# Changes to a minibinder against a peptidase C39-like protein

## The starting design

The starting design was a helical minibinder of 73 residues, sitting with its second and third helices against a peptidase C39-like domain-containing protein from the Chryseobacterium group. All structures and binding effects described here were computed, and none was measured.

Target sequence: MKYLFCLLCLIIIGCNKSKVESDNNVISEKLEIKKIPYKEFLMSINKKTAEEKKNYLFKFINYDVPNYWMSTPWSFNGTSREPQKSTIACGYFVTNTLTDFGFDINRTYLAQQASSVMIKKLCKNIKYFSSREDLEKYILSENKNQVYIVGLDFHTGFITRDNKDTYFIHSNYIKNKAVVKELTQASQALNASKTFMIGTLNY

Starting binder: MILEIVEKILKYFAEHANLSNPSIKFLYNTVVSLVPLIKEAIEEDDEETVENLAKMFFKYAKELLKEMEEDAQ

This is the structural model for those sequences.
Amino acid sequence: MKYLFCLLCLIIIGCNKSKVESDNNVISEKLEIKKIPYKEFLMSINKKTAEEKKNYLFKFINYDVPNYWMSTPWSFNGTSREPQKSTIACGYFVTNTLTDFGFDINRTYLAQQASSVMIKKLCKNIKYFSSREDLEKYILSENKNQVYIVGLDFHTGFITRDNKDTYFIHSNYIKNKAVVKELTQASQALNASKTFMIGTLNY
Amino acid sequence: MILEIVEKILKYFAEHANLSNPSIKFLYNTVVSLVPLIKEAIEEDDEETVENLAKMFFKYAKELLKEMEEDAQ
Repeated sequence: MKYLFCLLCLIIIGCNKSKVESDNNVISEKLEIKKIPYKEFLMSINKKTAEEKKNYLFKFINYDVPNYWMSTPWSFNGTSREPQKSTIACGYFVTNTLTDFGFDINRTYLAQQASSVMIKKLCKNIKYFSSREDLEKYILSENKNQVYIVGLDFHTGFITRDNKDTYFIHSNYIKNKAVVKELTQASQALNASKTFMIGTLNY
Repeated sequence: MILEIVEKILKYFAEHANLSNPSIKFLYNTVVSLVPLIKEAIEEDDEETVENLAKMFFKYAKELLKEMEEDAQ
């Protein structure tokens, strides 16, 4: 019981002082392939028609968002509009990236709601699970190349099904507190949750 | 004190929420998850975090109550 509370406390307290992450950031920037600036990239997204966006959503969430946002620090109150500029909370990571893609939503309002409110507003085919394994079985029984929003006890993020792999793409609040793309079976955040709500996201 | 109010509201939900309804159960667990966070923020004298977490708790509790009322219809 005491260790469970301590774990929850560590999970929630935002830490902008990840020394390990700061030491590695210089090396990561040197190894990254040069990419166009985020604002310029978003201009190319905003030129797409609605039909083109429907077909592009999976690639945007599964590849482009991690490409720009990976290692952006997490904080409880983080509201960054841009990757790597400041910190971003789990709800704002979801609503900010969807706003950037062109979803007609109130970014701030939804980010401040319970994940269930956001999922009910944005998603279809809402399901509930009590284990990560059952959540994964559901996703793998669905169509390939799908995007989902998942709600946990007190966390949220995107799940993508990429062929037979399932990824959790979120502003992570456990340990290395930053935006990550990780296999769902390897996620400490998913393993720490007792309940799961998931909805299918389409443009 | 904020914790006394929070714990009274949680006792009400524990006694009256239909936890066999998955939407209610999920939102109930979300509301419960805030309590240890509020406790820690109080222990750390982090007044801004206490205020923010309390606002979140009451917002989520209001939504849970709404779902409980709809379920009772």

On binder helix 2, Phe26 lay in a pocket formed by target Ser116, Tyr128, Gly151, Leu152, Thr195, Phe196 and Met197. Binder Leu34, Leu37, Leu53 and Met56 covered the aromatic rings of Phe154 and Phe76 in the target's loops. Along helix 3, binder Tyr60 rested on target Gln113 and Ala114, and binder Glu67 formed a salt bridge with target Lys120.

Each candidate was made by changing the template, meaning the best binder design up to that point.

## Phenylalanine 26 to valine, leucine 37 to isoleucine

Changing phenylalanine 26 to valine and leucine 37 to isoleucine made predicted binding much weaker. Phe26 had filled the pocket beside target Tyr128, while Leu37 had touched target Phe154. The candidate could not be placed reliably, so its contacts were unknown. Valine was probably too short to replace the ring, and both new side chains branch close to the backbone, which helices tolerate poorly.

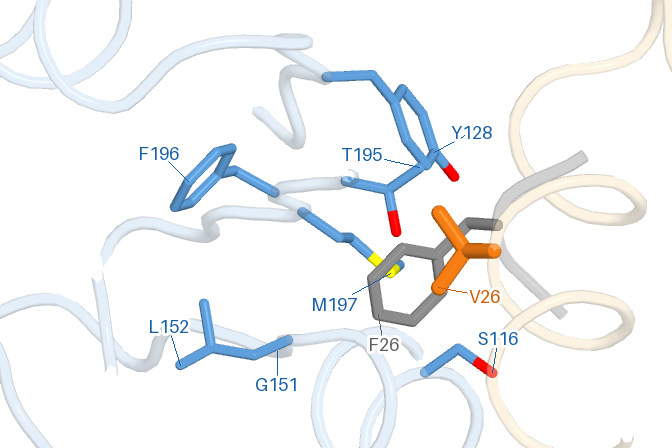
Phenylalanine 26 to valine, with the old side chain gray, the new one orange and target residues including Tyr128, Leu152 and Met197 blue. Each close-up shows one of several predicted models, with close polar atoms joined by dashes; the discussion ignores those that don't recur across predictions.

## Glutamate 40 to aspartate, glutamate 67 to glutamine

The candidate with glutamate 40 to aspartate and glutamate 67 to glutamine came out far behind in the prediction, without a dependable pose. Glu40 had made no lasting target contact, whereas Glu67 had paired with target Lys120. Neutral glutamine cannot keep that salt bridge, though aspartate, a poor helix former, might also have unsettled helix 2.

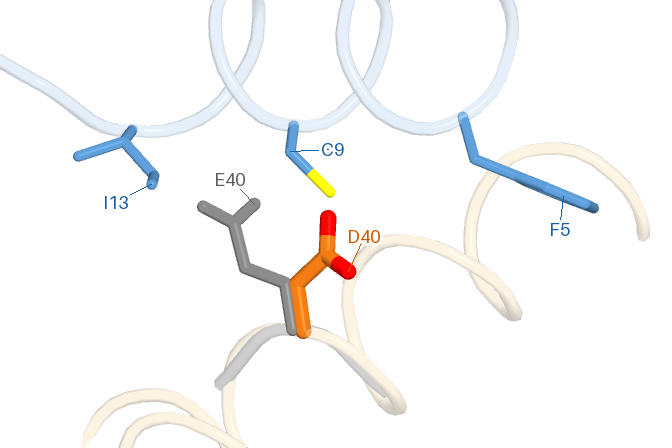
Glutamate 40 to aspartate, overlaid on the template's pose, with target Phe5, Cys9 and Ile13.

## Alanine 41 to phenylalanine, lysine 59 to valine

With alanine 41 to phenylalanine and lysine 59 to valine, the candidate outperformed the start in silico and became the template. Lys59 had hydrogen-bonded to the backbone of target Gln112; Val59 instead set its compact, nonpolar side chain against target Gln113. Position 41 had no persistent target contact before or after.

Elsewhere, binder Ser33 reached target Phe154 and binder Asn52 reached target Phe76. Binder Tyr60 traded its contact with target Gln113 for a hydrogen bond to the backbone of target Ser115, while binder Phe26 lost target Thr195. Helix 3 may have seated better, but neither change could be credited alone.

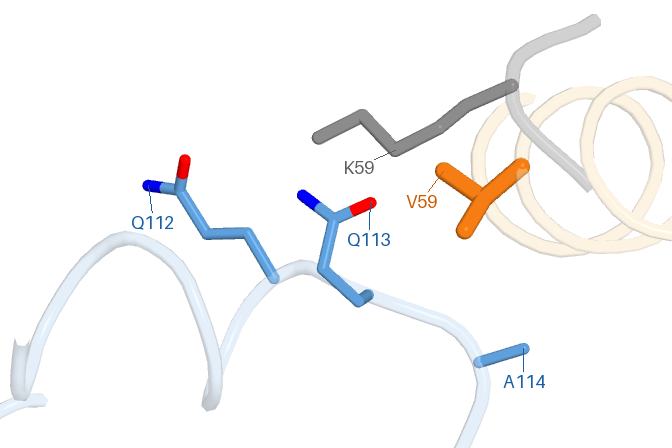
Lysine 59 to valine, with target Gln112, Gln113 and Ala114.

## Serine 23 to valine, glutamate 63 to aspartate

Together, serine 23 to valine and glutamate 63 to aspartate were expected to hurt badly. Ser23 had hydrogen-bonded to target Lys120, and Glu63 had leaned on target Ala114 and Val117. No trustworthy complex emerged. Branched valine may have fitted poorly, and the shorter aspartate may have fallen short of the nonpolar surface that glutamate reached.

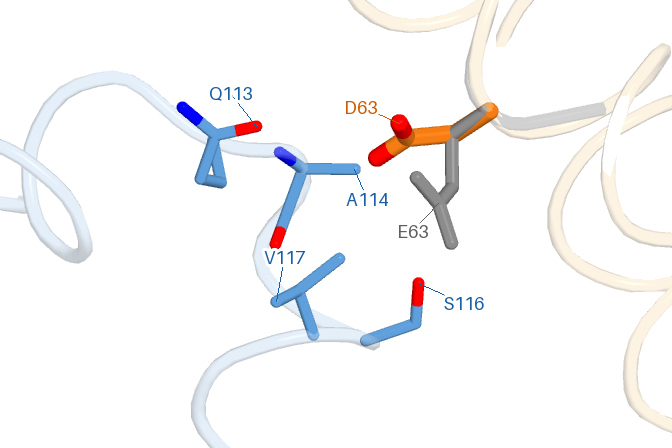
Glutamate 63 to aspartate, overlaid on the template's pose, with target Gln113, Ala114, Ser116 and Val117.

## Serine 23 to alanine, leucine 53 to tyrosine

Serine 23 to alanine with leucine 53 to tyrosine gave a better predicted binder, and both changes entered the template. Ala23 gave up the hydrogen bond to target Lys120 and met target Tyr128, so that bond was dispensable in this setting. Leu53 had only grazed target Phe76, but Tyr53 lay against it, plausibly because a broad ring suited that aromatic surface. Binder Phe26 also regained target Thr195 and lost target Ser116.

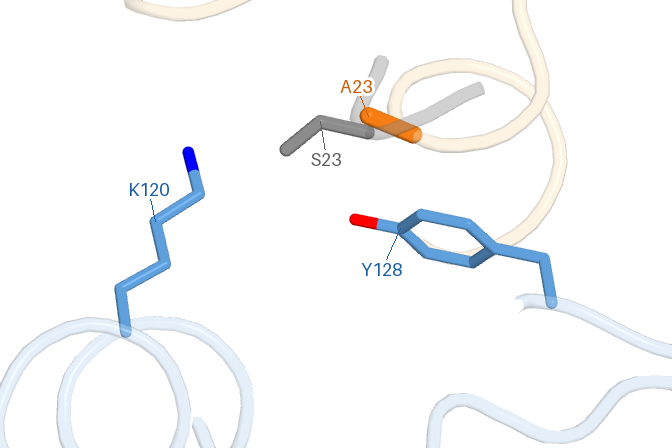
Serine 23 to alanine, with target Lys120 and Tyr128.

## Asparagine 52 to aspartate, tyrosine 60 to phenylalanine

Predicted binding was far weaker after changing asparagine 52 to aspartate and tyrosine 60 to phenylalanine. Asp52 still touched target Phe76 but lacked asparagine's hydrogen bond to target Asn77. Phe60 kept target Ala114 and added target Phe154, yet without a hydroxyl it lost the hydrogen bonds to the backbone and side chain of target Ser115. Because packing survived at both positions, the lost hydrogen bonds or the added negative charge seemed the likely cost.

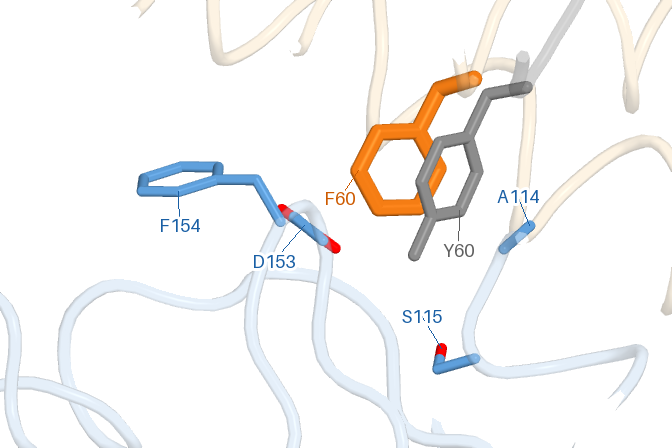
Tyrosine 60 to phenylalanine, with target Ala114, Ser115, Asp153 and Phe154.

## Alanine 23 to phenylalanine, asparagine 29 to alanine

The candidate carrying alanine 23 to phenylalanine and asparagine 29 to alanine greatly underperformed in silico and found no convincing placement. Ala23 had sat against target Tyr128, and Asn29 against target Thr195. A bulky ring may have crowded the space that alanine fitted, although trimming position 29 could have contributed.

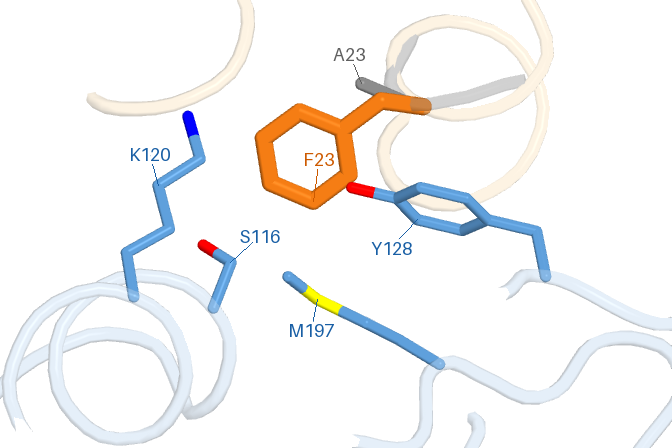
Alanine 23 to phenylalanine, overlaid on the template's pose, with target Ser116, Lys120, Tyr128 and Met197.

## Asparagine 52 to histidine, tyrosine 60 to glycine

Asparagine 52 to histidine plus tyrosine 60 to glycine produced a much poorer predicted binder, whose position on the target was uncertain. Asn52 had engaged target Phe76 and Asn77, and histidine might not have matched its geometry. Glycine removed the whole side chain that had held target Ala114 and Ser115, and probably loosened helix 3 as well.

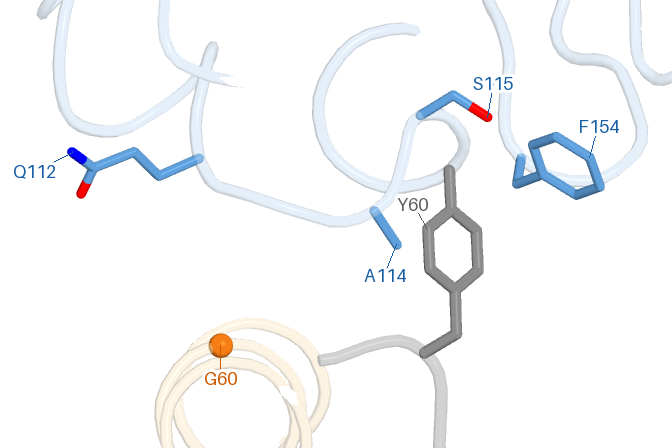
Tyrosine 60 to glycine, overlaid on the template's pose, with target Gln112, Ala114, Ser115 and Phe154.

## Threonine 30 to tyrosine, tyrosine 53 to glutamine

Changing threonine 30 to tyrosine and tyrosine 53 to glutamine left the candidate far behind in the prediction. Thr30 had lain against target Asp153 and Phe154, where a tyrosine may have had no room. Gln53 lacked the ring that had met target Phe76. Without a reliable pose, neither explanation could be checked.

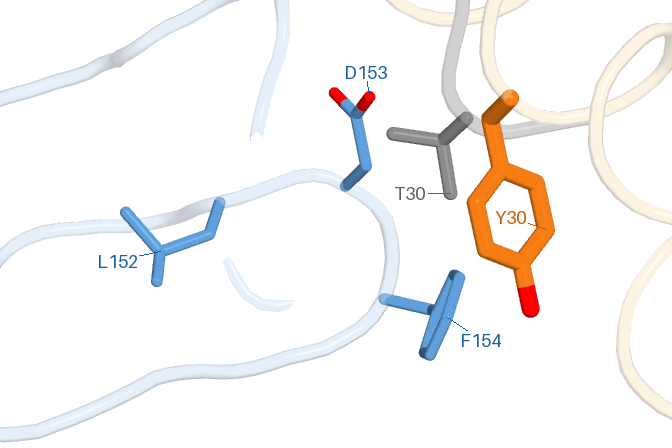
Threonine 30 to tyrosine, overlaid on the template's pose, with target Leu152, Asp153 and Phe154.

## Phenylalanine 26 to asparagine, glutamate 40 to aspartate

Phenylalanine 26 to asparagine, paired with glutamate 40 to aspartate, was expected to hurt severely. The binder adopted a different pose, with Asn26 out of the pocket and only brushing target Met70. Position 40 lost a marginal contact with target Tyr3. A small polar amide was probably unable to anchor the binder as the ring had.

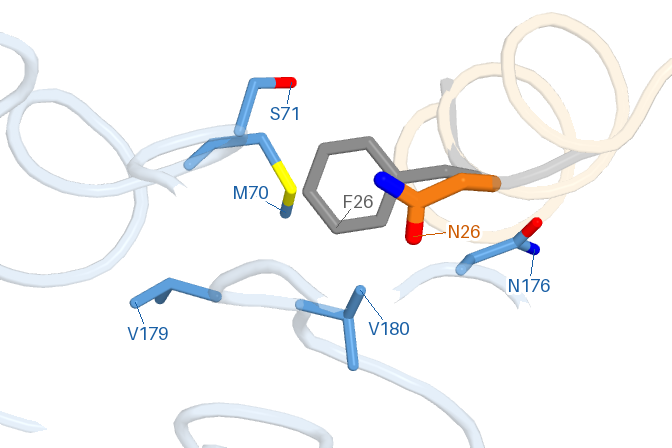
Phenylalanine 26 to asparagine, with the template overlaid on the candidate's pose and target residues including Met70, Ser71 and Val179.

## Lysine 25 to tyrosine, leucine 27 to phenylalanine

With lysine 25 to tyrosine and leucine 27 to phenylalanine, predicted binding was much weaker and no clear pose remained. Lys25 had only skimmed target Ser130, as Leu27 had target Ser116. Such slight contacts did not explain the loss, though larger rings flanking binder Phe26 might have hindered its seating.

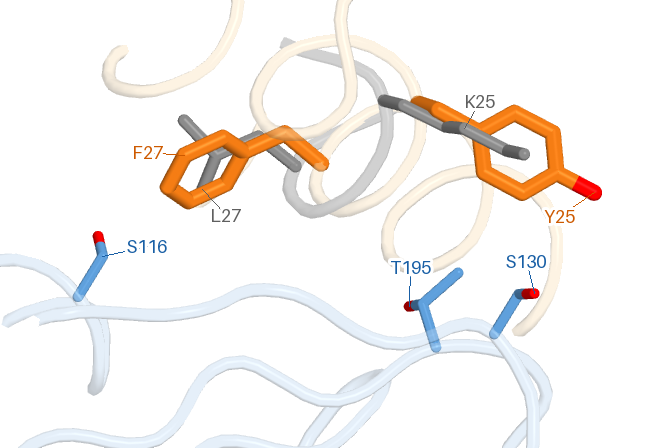
Lysine 25 to tyrosine and leucine 27 to phenylalanine, with target Ser116, Ser130 and Thr195.

## Asparagine 29 to serine, threonine 30 to glycine

The candidate with asparagine 29 to serine and threonine 30 to glycine came out ahead in the prediction and became the template. Ser29 kept the contact with target Thr195 and added a hydrogen bond to target Asp153. Gly30 hardly reached that aspartate, whereas Thr30 had pressed on both it and target Phe154.

The pose shifted: binder Lys25 hydrogen-bonded to target Ser130, binder Phe26 recovered target Ser116, and binder Tyr60 reached target Phe154. The smaller residues may have let helix 2 settle more snugly, outweighing glycine's usual cost in a helix.

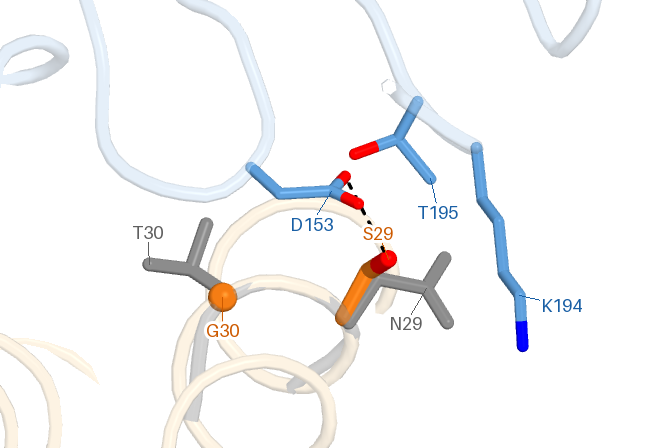
Asparagine 29 to serine and threonine 30 to glycine, with the earlier binder overlaid on the candidate's pose and target Asp153, Lys194 and Thr195.

## Serine 33 to alanine, glutamate 40 to alanine

Serine 33 to alanine and glutamate 40 to alanine left predicted binding about level, so the template stayed. Ala33 touched target Asp153 and Phe154 just as serine had, suggesting that the hydroxyl added little. Position 40 had no stable target contact in either form.

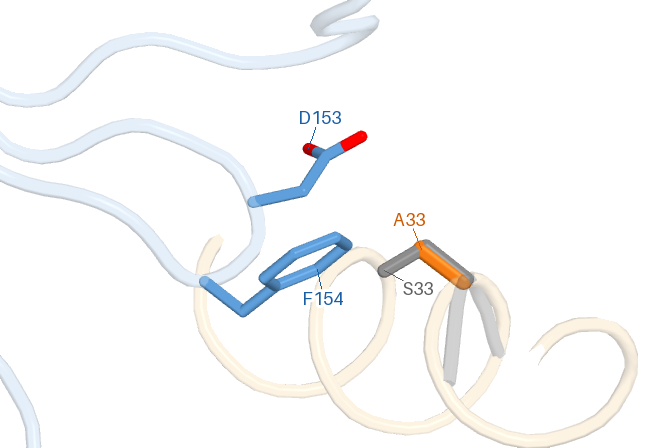
Serine 33 to alanine, with target Asp153 and Phe154.

## Isoleucine 9 to threonine, phenylalanine 26 to histidine

The candidate with isoleucine 9 to threonine and phenylalanine 26 to histidine roughly matched the template in silico and was not carried forward. Thr9, in helix 1, lost isoleucine's contact with target Met1. His26 stayed in the pocket, giving up target Ser116 and Gly151 but hydrogen-bonding to target Thr195. Binder Ser33 lost target Asp153. A flat aromatic ring, even a polar one, appeared to supply what valine and asparagine had not.

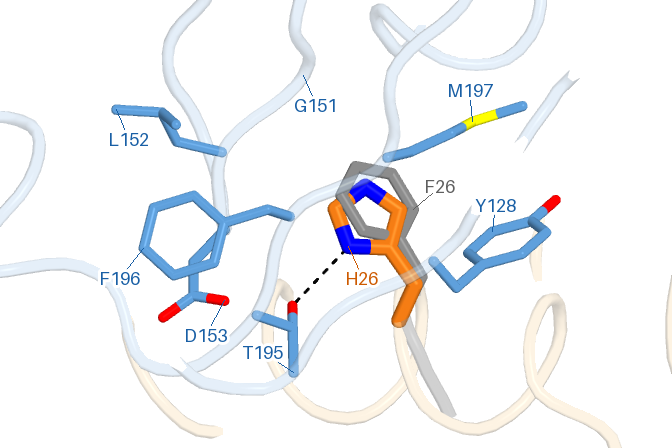
Phenylalanine 26 to histidine, with target residues including Tyr128, Leu152, Thr195 and Met197.

## Proline 22 to alanine, tyrosine 60 to arginine

Proline 22 to alanine with tyrosine 60 to arginine made a far poorer predicted binder that could not be positioned with confidence. Pro22 had rested on target Tyr128. Tyr60 had combined packing against target Ala114 and Phe154 with hydrogen bonds to target Ser115, a role that flexible, charged arginine probably could not fill. Losing the proline may also have mattered.

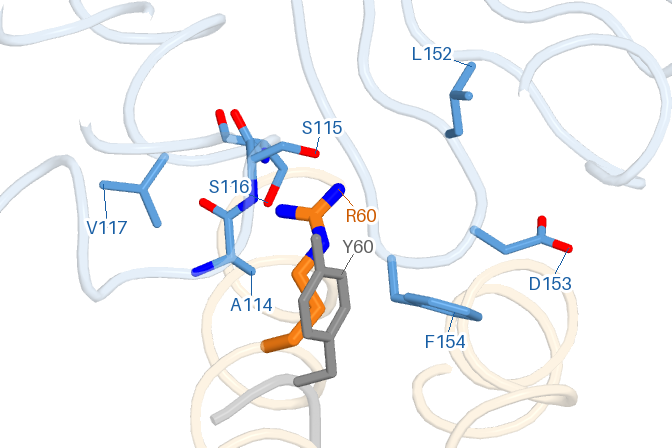
Tyrosine 60 to arginine, overlaid on the template's pose, with target residues including Ala114, Ser115 and Phe154.

## The final design

Best design overall: MILEIVEKILKYFAEHANLSNPAIKFLYSGVVSLVPLIKEFIEEDDEETVENYAKMFFVYAKELLKEMEEDAQ

This design carried serine 23 to alanine, asparagine 29 to serine, threonine 30 to glycine, alanine 41 to phenylalanine, leucine 53 to tyrosine and lysine 59 to valine. Its predicted binding was far stronger than that of the start, and its interface was modelled with confidence. Beyond the main site, binder Ile9, Lys55, Phe58 and Ala61 touched the target's hydrophobic N-terminal stretch.

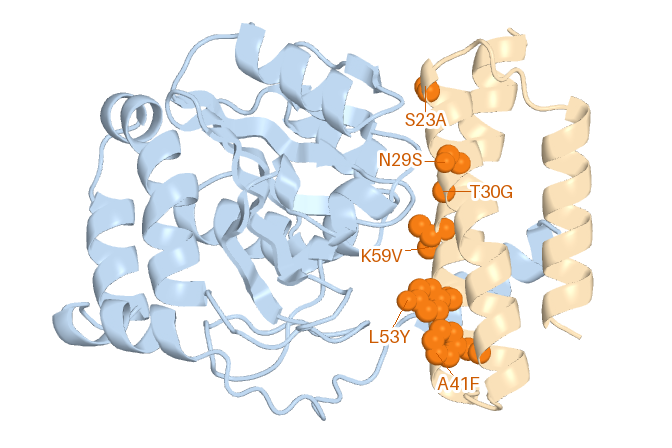
The final complex, with the target pale blue, the binder pale orange and side chains that differ from the start as orange spheres.

## What the predictions favored

The predictions favored two aromatic anchors on the binder: phenylalanine or histidine at position 26, in the pocket by target Tyr128 and Met197, and tyrosine at 60, hydrogen-bonded to target Ser115. Binder Leu34, Leu37, Tyr53 and Met56 supplied hydrophobic cover for target Phe154 and Phe76. Polar links ran from binder Lys25, Ser29, Asn52 and Glu67 to target Ser130, Asp153, Asn77 and Lys120, respectively. Small residues suited binder positions 23, 29, 30 and 33.

The predictions disfavored candidates with nonaromatic residues at 26, replacements for Tyr60, or large rings at 23, at 30, or at 25 and 27 together. Candidates that replaced Asn52, shortened Glu63 or neutralized Glu67 also fared poorly. Because every candidate carried two changes, these preferences for single positions remained inferences.